# Fitting a nanobody to a strand edge and an aromatic patch

How does a protein grip a surface that is both polar and oily? An exposed strand edge needs hydrogen-bond partners in precise positions, while the hydrophobic side chains beside it need shelter from water. Our target, a WD40 repeat domain-containing protein from a Candidatus Poseidoniales archaeon, poses both problems.

Target sequence, possibly one domain of the protein: MVSVAISTDGEYIAAGSRDQKIYLFNKNSSTPLWNYFTGRLVWTVSISADGEYIAAGSYDDKVYLFGKDSSTPLWSYTTGSDVISVAISANG

Starting nanobody: QVQLQESGGGLVQPGGSLRLSCAASGRTSSDSPYSWFRQAPGKEREFVAVAFFGYGVAFYADSVQGRFTVSRDDAKNTVYLQMNSLKPEDTAVYYCAIERRLPRGGLQAYWGQGTQVTVSA

The two are predicted to dock like this:
């Protein structure tokens, strides 16, 4: 795992990995709730305080936004850059 | 259908701050991402930030992380880029953009005309 983020209530753990995947875990299981393959290294992940949204950056020049219940991205946005940091605000 | 106009650029000393504005006219949706790009003379346009305001998420180029912040005023249909701790390498024309999902599928991007930021010792 290259990057790990935990929701404020500790219920959800997002991870980015050298295996080119984004993972979401519930704290009570070592089996992922889901994963998503990007095709490149995922070096940064973040999760909202309530655990509802997961954000990730990948060396595929894209950023990804997920809801907690699906491995299908809400958005996939091409930045043209592989050097990106993610921030989640409390109120948008 | 969407027109964007940037403002707030200017000349500033290193370490200074500026706030850029991006006023949108026309129909926008709450889940559309707003972004900032910049282009320095002789260089390709580069990504600065993108915000998904409906989801409370923003992404920043590492070169600006911690110094730049994107925000929105819904009442004015205006997005801001707050730029702090400015450096000479931040000198560029700054563009805002929005992407919208098309009803039949696909995405359409709309771009502003740009505003000049110059950071000079």
């Amino acid at each position: 795992m290259v990057s790990v983020a935990i929701s404020t209530d500790g219920e959800y753990i997002a991870a980015g990995s050298r295996d080119q995947k984004i993972y979401l875990f519930n704290k009570n299981s070592s089996t992922p709730l889901w994963n998503y393959f990007t095709g490149r290294l995922v070096w940064t992940v973040s999760i909202s305080a309530d655990g509802e949204y997961i954000a990730a950056g990948s060396y595929d020049d894209k950023v990804y936004l997920f809801g907690k219940d699906s491995s299908t991205p809400l958005w996939s946005y091409t930045t043209g850059s592989d050097v990106i940091s993610v921030a989640i605000s409390a109120n948008g | 259908q969407v027109q964007l106009q940037e403002s707030g650029g200017g000349l500033v000393q290193p370490g200074g701050s500026l706030r850029l504005s991006c006023a949108a006219s026309g129909r926008t949706s709450s889940d559309s991402p707003y972004s900032w790009f910049r282009q320095a003379p002789g260089k390709e346009r580069e990504f600065v930030a993108v915000a998904f305001f409906g989801y409370g998420v923003a992404f920043y180029a590492d070169s600006v992380q911690g110094r730049f912040t994107v925000s929105r005023d819904d009442a004015k249909n205006t997005v801001y880029l707050q730029m702090n701790s400015l450096k000479p390498e931040d000198t560029a024309v700054y563009y805002c953009a929005i992407e919208r999902r098309l009803p039949r599928g696909g995405l359409q991007a709309y771009w502003g005309q740009g505003t000049q930021v110059t950071v000079s010792a």

Every structure and binding effect here is a computational model's presumably sensible guess, and none has been measured.

At the start, the binder's second complementarity-determining region (CDR2) and adjoining framework pair with the target backbone between V83 and S89. CDR1, CDR2 and CDR3 also gather around target W75 and Y77. Each step is compared with the parent sequence, the best design so far.

## Step 1: S35R and F53M

What happens with arginine in CDR1 and methionine in CDR2?

Prediction: The pair is strongly deleterious, and the parent stays. Binder S35 originally hydrogen-bonds to target Y77, while binder F53 has no stable contact. The model cannot place the mutant reliably, so crowding by the long arginine is only a possibility.

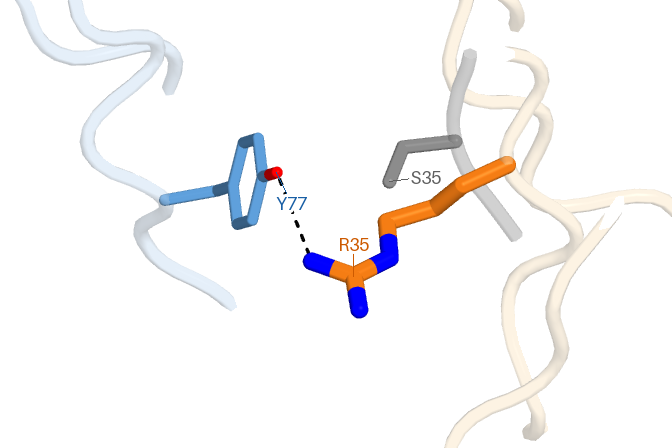
S35R beside target Y77, with the old side chain gray, the new one orange and the target blue. Throughout, dashed lines are the polar contacts of just the one model drawn; some don't hold up in repeat predictions, and the text doesn't count them.

## Step 2: P33A and R101K

What if CDR1 trades proline for alanine, and CDR3 arginine for lysine?

Prediction: The mutant comes out ahead and becomes the parent sequence. Binder A33 still rests against target W75 and Y77, and K101 keeps both the W75 contact and the hydrogen bond to target L74's backbone. Binder E99 gains a hydrogen bond to Y77, and D31 now bonds to W75 through its side chain instead of its backbone. Removing proline may let the loop settle, though either mutation could be responsible.

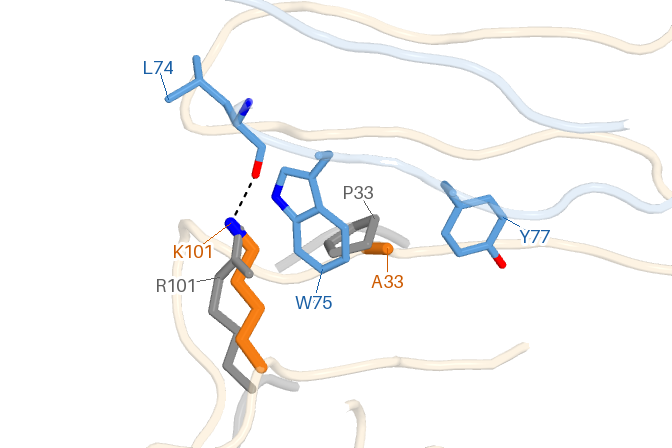
P33A and R101K with target L74, W75 and Y77.

## Step 3: F52Y and A58E

How does CDR2 respond to an added hydroxyl and a negative charge?

Prediction: This design is much less likely to bind, by the model. In the parent, F52 nestles among target L65, W75 and Y77, and A58 pairs backbones with target A87. No dependable complex emerges for the mutant. Burying a hydroxyl may be costly, but the glutamate could also contribute.

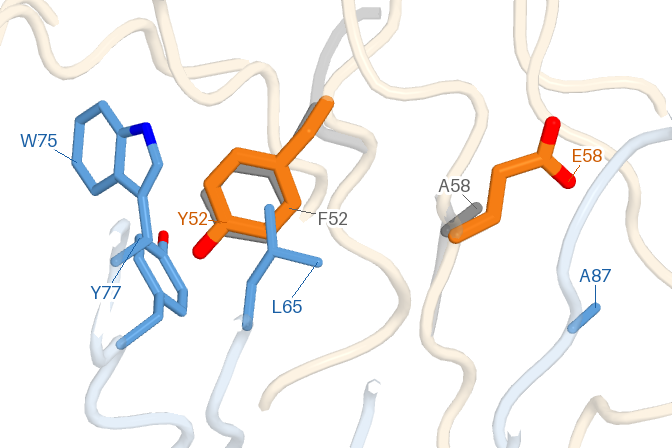
F52Y and A58E with target L65, W75, Y77 and A87.

## Step 4: F52I and F59Y

Suppose these CDR2 phenylalanines become isoleucine and tyrosine. What follows?

Prediction: Modelled affinity falls sharply. Isoleucine removes the binder ring facing target W75 and Y77, while tyrosine adds polarity where binder F59 meets target A55, V63, I84 and V86. Either could spoil a hydrophobic fit, although the mutant's placement is too uncertain to tell.

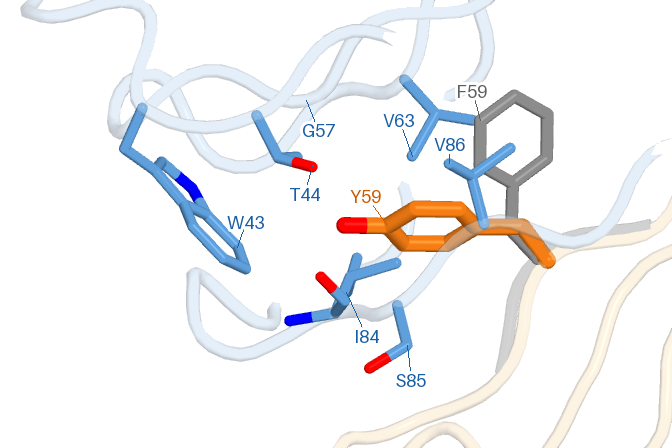
F59Y overlaid on the parent's pose, near target V63, I84 and V86.

## Step 5: A58M and E99K

What comes of a longer side chain in CDR2 and a charge reversal in CDR3?

Prediction: Together they are beneficial, and both are carried forward. Binder M58 keeps the backbone hydrogen bond to target A87. Binder K99 still lies against target Y77 but loses glutamate's hydrogen bond to it. These contacts do not explain the gain.

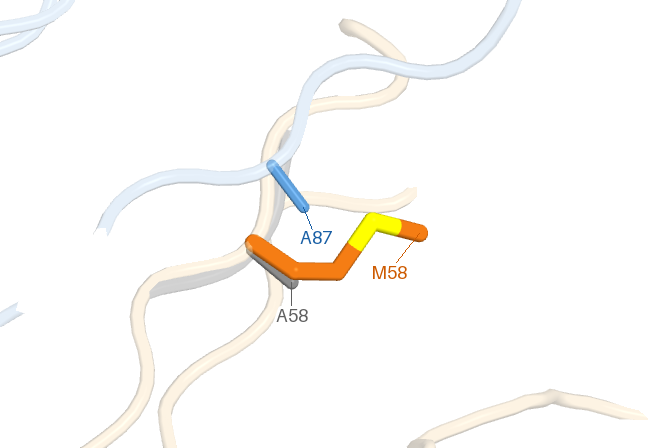
A58M beside target A87.

## Step 6: A33L and F59Y

How do leucine in CDR1 and tyrosine in CDR2 fare?

Prediction: They come out far behind the new parent, with no trustworthy binding geometry. Leucine adds bulk where binder A33 meets target W75 and Y77. F59Y has now lost with different partners, suggesting, without proving, that its hydroxyl suits the oily patch around target V63 and V86 poorly.

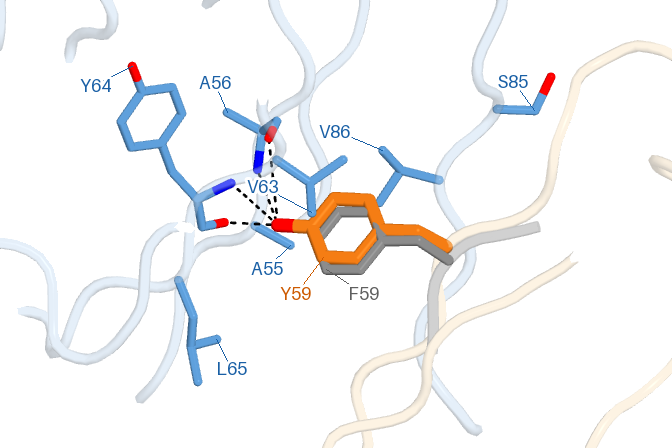
F59Y among target A55, V63, L65 and V86.

## Step 7: S35D and G56L

What about an acid in CDR1 and a leucine in CDR2?

Prediction: The combination is severely damaging. In the parent, S35 hydrogen-bonds to target Y77, and G56 uses its backbone to bond with target S89. Glycine permits backbone angles that leucine resists, which might matter here, but the mutant's contacts remain unresolved.

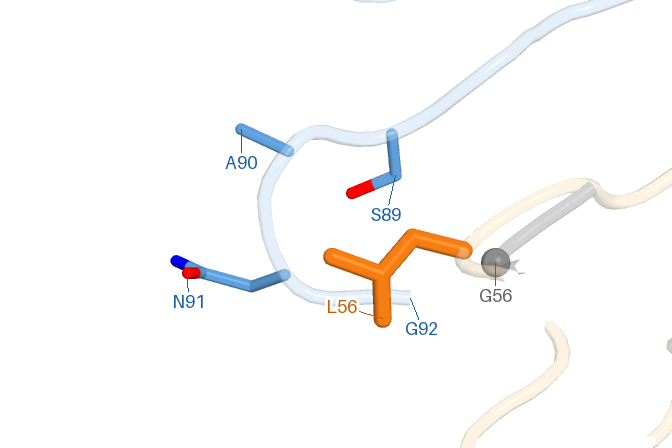
G56L near target S89, A90, N91 and G92.

## Step 8: S32I and Y55G

Where does the balance fall if CDR1 gains bulk and CDR2 sheds a ring?

Prediction: Binding becomes far less likely, and the model settles on no reliable arrangement. Binder S32 only grazes target W75, whereas binder Y55 covers target Y53, L65 and L74. Glycine has no side chain to cover them, a plausible source of the loss.

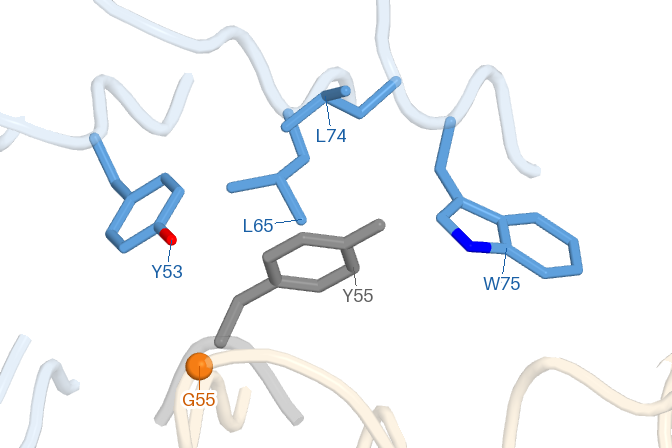
Y55G overlaid on the parent's pose, with target Y53, L65, L74 and W75.

## Step 9: D31I, K99R and L107W

What do isoleucine in CDR1 and larger side chains in CDR3 bring?

Prediction: Computed affinity drops steeply. In the parent, D31 hydrogen-bonds to target W75, L107 leans on that same ring, and K99 meets target Y77. Isoleucine cannot make aspartate's bond, and the larger residues may crowd the site, though there is no credible complex to inspect.

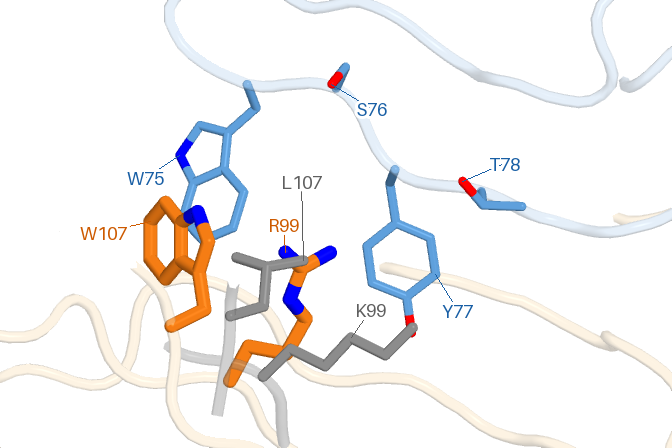
K99R and L107W near target W75, S76, Y77 and T78.

## Step 10: S35N, Y55A and L107D

What if each CDR takes a mutation?

Prediction: This set is highly deleterious. Binder N35 keeps the hydrogen bond to target Y77 and adds packing, while binder D31 switches to a backbone bond with target W75. The binder's new A55 reaches target Y53 and L65 but loses L74, and D107 scarcely meets W75, which leucine covered. Lost hydrophobic contact is a likely explanation.

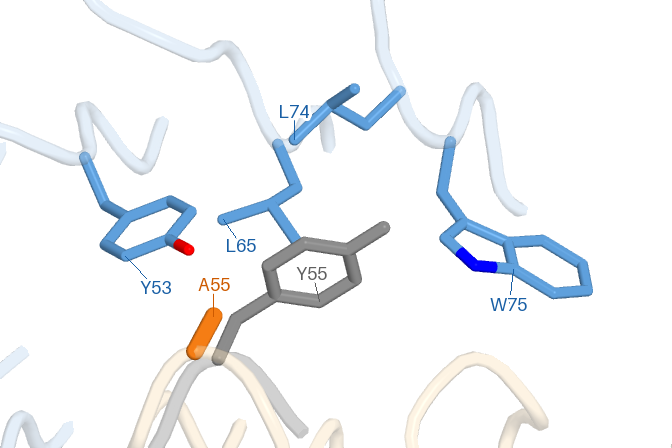
Y55A with target Y53, L65, L74 and W75.

## Step 11: S35G and V57I

How does trimming CDR1 while adding a carbon in CDR2 play out?

Prediction: The mutant comes out behind. Binder I57 retains valine's contacts with target L65 and I88 and adds target A55, but G35 loses the hydrogen bond to target Y77. That loss may outweigh any benefit from extra packing.

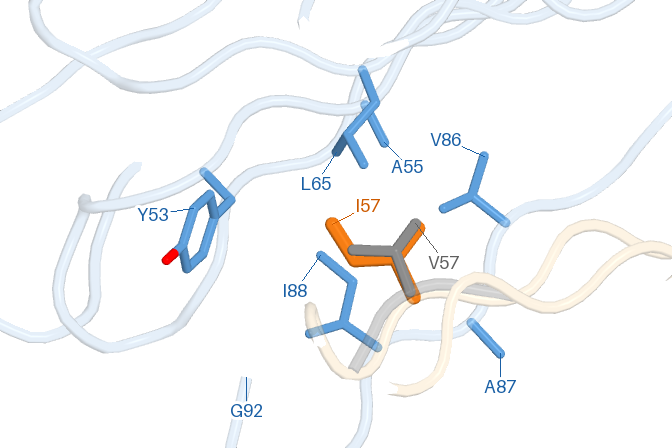
V57I among target A55, L65 and I88.

## Step 12: D31E and S35L

What do a longer acid and a leucine do in CDR1?

Prediction: They are very damaging, leaving the binder without a convincing placement. The parent's D31 and S35 hydrogen-bond to target W75 and Y77, respectively. Glutamate may overreach its partner, and leucine's side chain cannot hydrogen-bond at all.

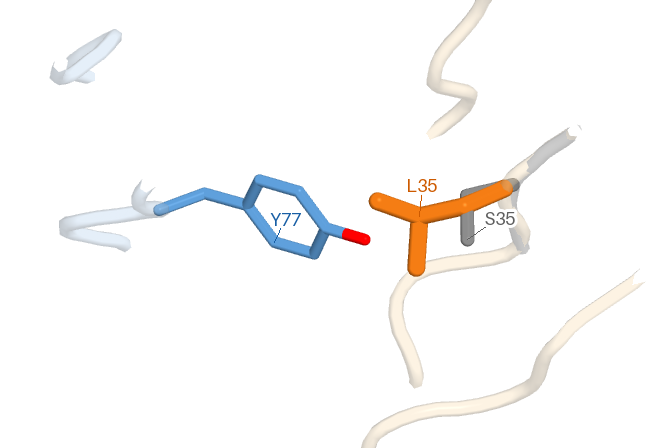
S35L overlaid on the parent's pose beside target Y77.

## Step 13: S35A, V50S and M58V

Suppose a hydroxyl moves from CDR1 to CDR2, and methionine becomes valine. What then?

Prediction: Expected affinity falls a long way. Binder A35 gives up the hydrogen bond to target Y77, and S50 makes one in place of valine's packing. Binder A33 also loses Y77, although V58 stays paired with target A87 and binder F47 gains target S81. Perhaps Y77 needs its nonpolar neighbours as much as a polar partner.

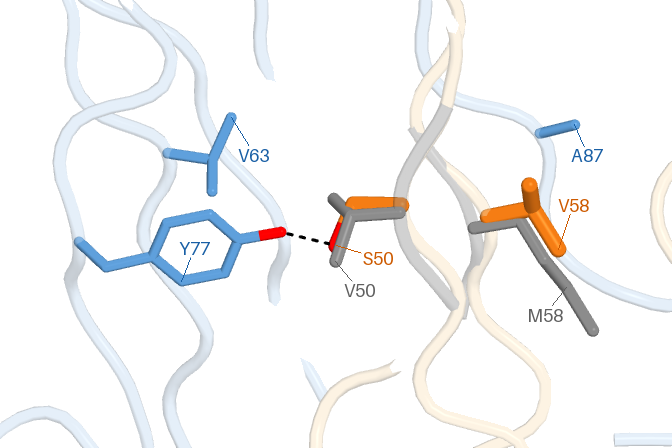
M58V and V50S with target V63, Y77 and A87.

## Step 14: D31G and K99G

What happens when glycines replace charged residues in CDR1 and CDR3?

Prediction: By the model, the design is less likely to bind. Binder position 31 loses its hydrogen bond to target W75, and position 99 its contact with target Y77. Both glycines merely brush W75, and their flexibility may add a further cost.

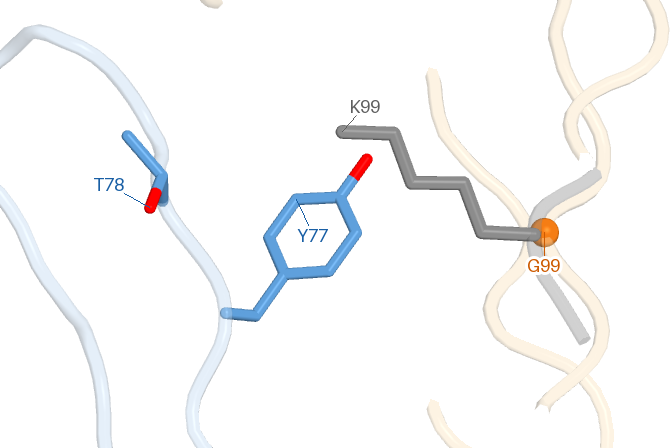
K99G near target Y77 and T78.

## Step 15: Y55L and K99F

What if CDR2 gives up an aromatic ring and CDR3 acquires one?

Prediction: The pair finishes far behind, and its bound orientation is uncertain. Leucine may not span target Y53, L65 and L74 as binder Y55 does. Rigid phenylalanine may also fit against target Y77 less easily than flexible lysine.

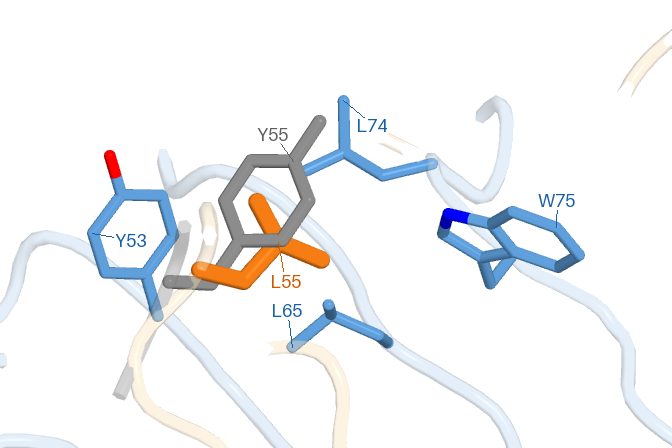
Y55L overlaid on the parent's pose, with target Y53, L65, L74 and W75.

## Step 16: S32E and K99R

How do glutamate in CDR1 and arginine in CDR3 compare with the parent?

Prediction: Modelled affinity falls. Binder E32, like serine, only skims target W75, and R99, like lysine, lies against target Y77. The contacts offer no clear reason for the decline.

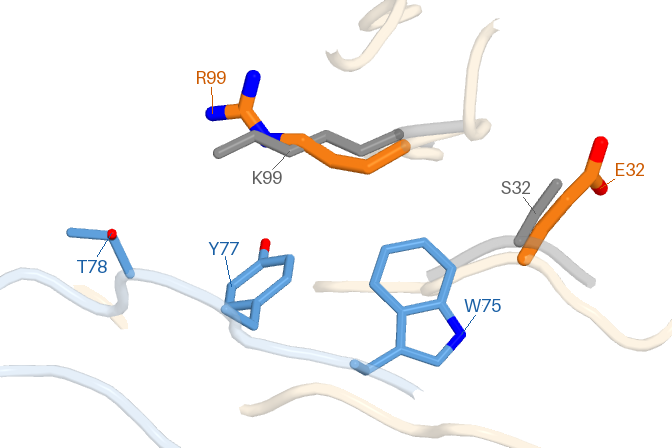
K99R and S32E with target W75, Y77 and T78.

## Step 17: S32G, V57P and L107K

What follows from glycine in CDR1, proline in CDR2 and lysine in CDR3?

Prediction: The trio is strongly deleterious and yields no well-defined complex. In the parent, S32 is marginal to target W75, L107 rests on it, and V57 contacts target L65 and I88. Proline could distort the binder's pairing strand, and lysine puts charge at a hydrophobic contact.

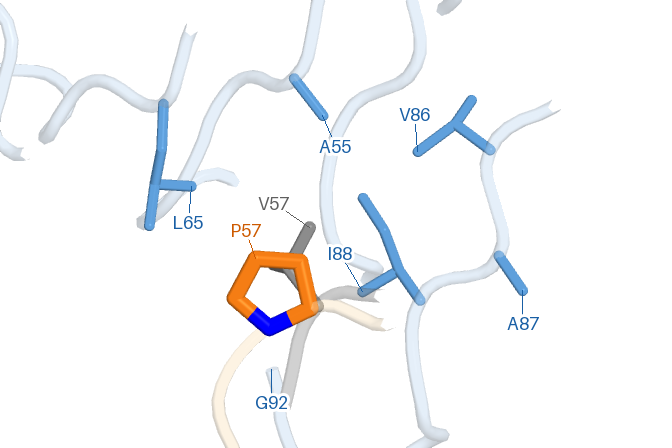
V57P overlaid on the parent's pose, near target L65, A87 and I88.

## Step 18: S32A, G54L and A109T

And what of alanine in CDR1, leucine in CDR2 and threonine in CDR3?

Prediction: The set is advantageous and gives the new parent sequence. Binder A32 grazes target W75 as serine did, and binder positions 54 and 109 have no persistent target contact before or after. The contacts leave the gain unexplained, and no single mutation can claim it.

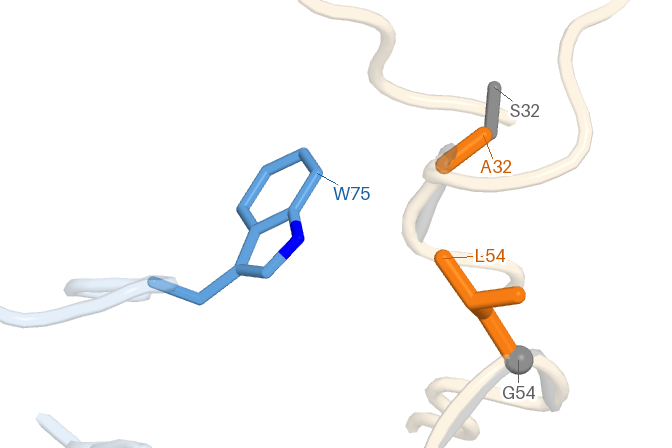
S32A and G54L with target W75.

## Step 19: D31F, A33L and S35D

What happens when these larger side chains all enter CDR1?

Prediction: The design is far less likely to bind, so the parent stays. Binder F31 loses aspartate's hydrogen bond to target W75. Binder L33 still meets target W75 and Y77, and D35 keeps the bond to Y77 and adds packing. Binder K99 gains a bond to Y77 but leaves W75, while F52 loses Y77. The added bulk may displace these neighbours.

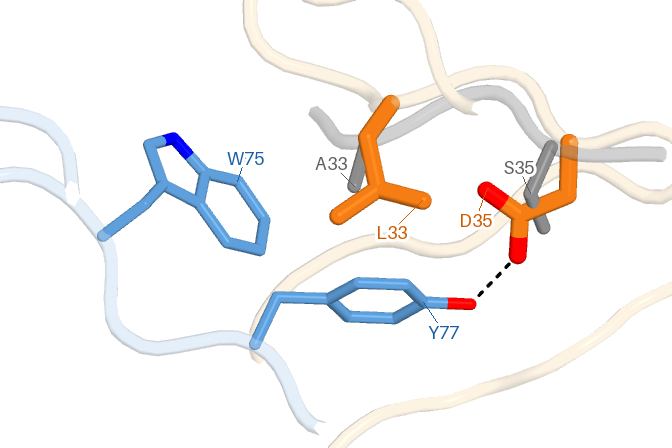
A33L and S35D with target W75 and Y77.

## What does this target want from a binder?

The best design comes from step 18 and carries S32A, P33A, G54L, A58M, E99K, R101K and A109T. It comes out far ahead of the start in the prediction, with moderate confidence in its interface.

Final sequence: QVQLQESGGGLVQPGGSLRLSCAASGRTSSDAAYSWFRQAPGKEREFVAVAFFLYGVMFYADSVQGRFTVSRDDAKNTVYLQMNSLKPEDTAVYYCAIKRKLPRGGLQTYWGQGTQVTVSA

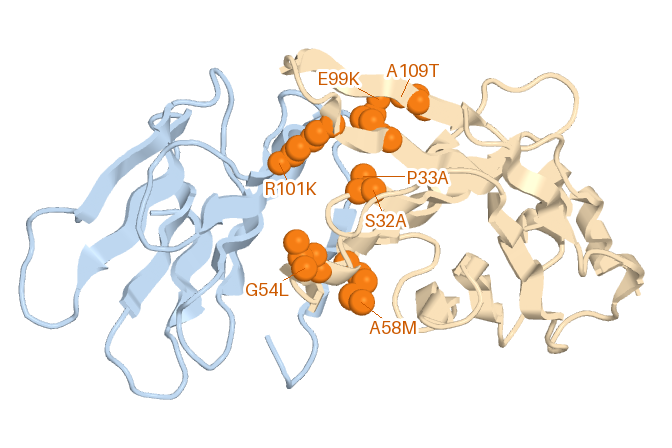
The final complex, with the target pale blue, the binder pale orange and side chains that differ from the start as orange spheres.

Along the strand edge, the predictions favor keeping binder G56, M58, Y60 and D62 paired with the backbone of target S89, A87, S85 and V83. Beside it, they favor aromatic rings at binder F52, Y55 and F59, supported by nonpolar V50, V57 and L107.

Around target W75 and Y77, the favored binder has short hydrogen-bonding side chains at D31 and S35, a small alanine at 33, and flexible lysines at 99 and 101.

The predictions argue against replacing binder S35, shrinking Y55, enlarging A33, adding hydroxyls to F52 or F59, charging position 107, or putting proline in the pairing strand. Because mutations always come in groups, each of these preferences is an inference. What the predicted gains share is that they leave the backbone pairing and the binder's aromatic contacts in place.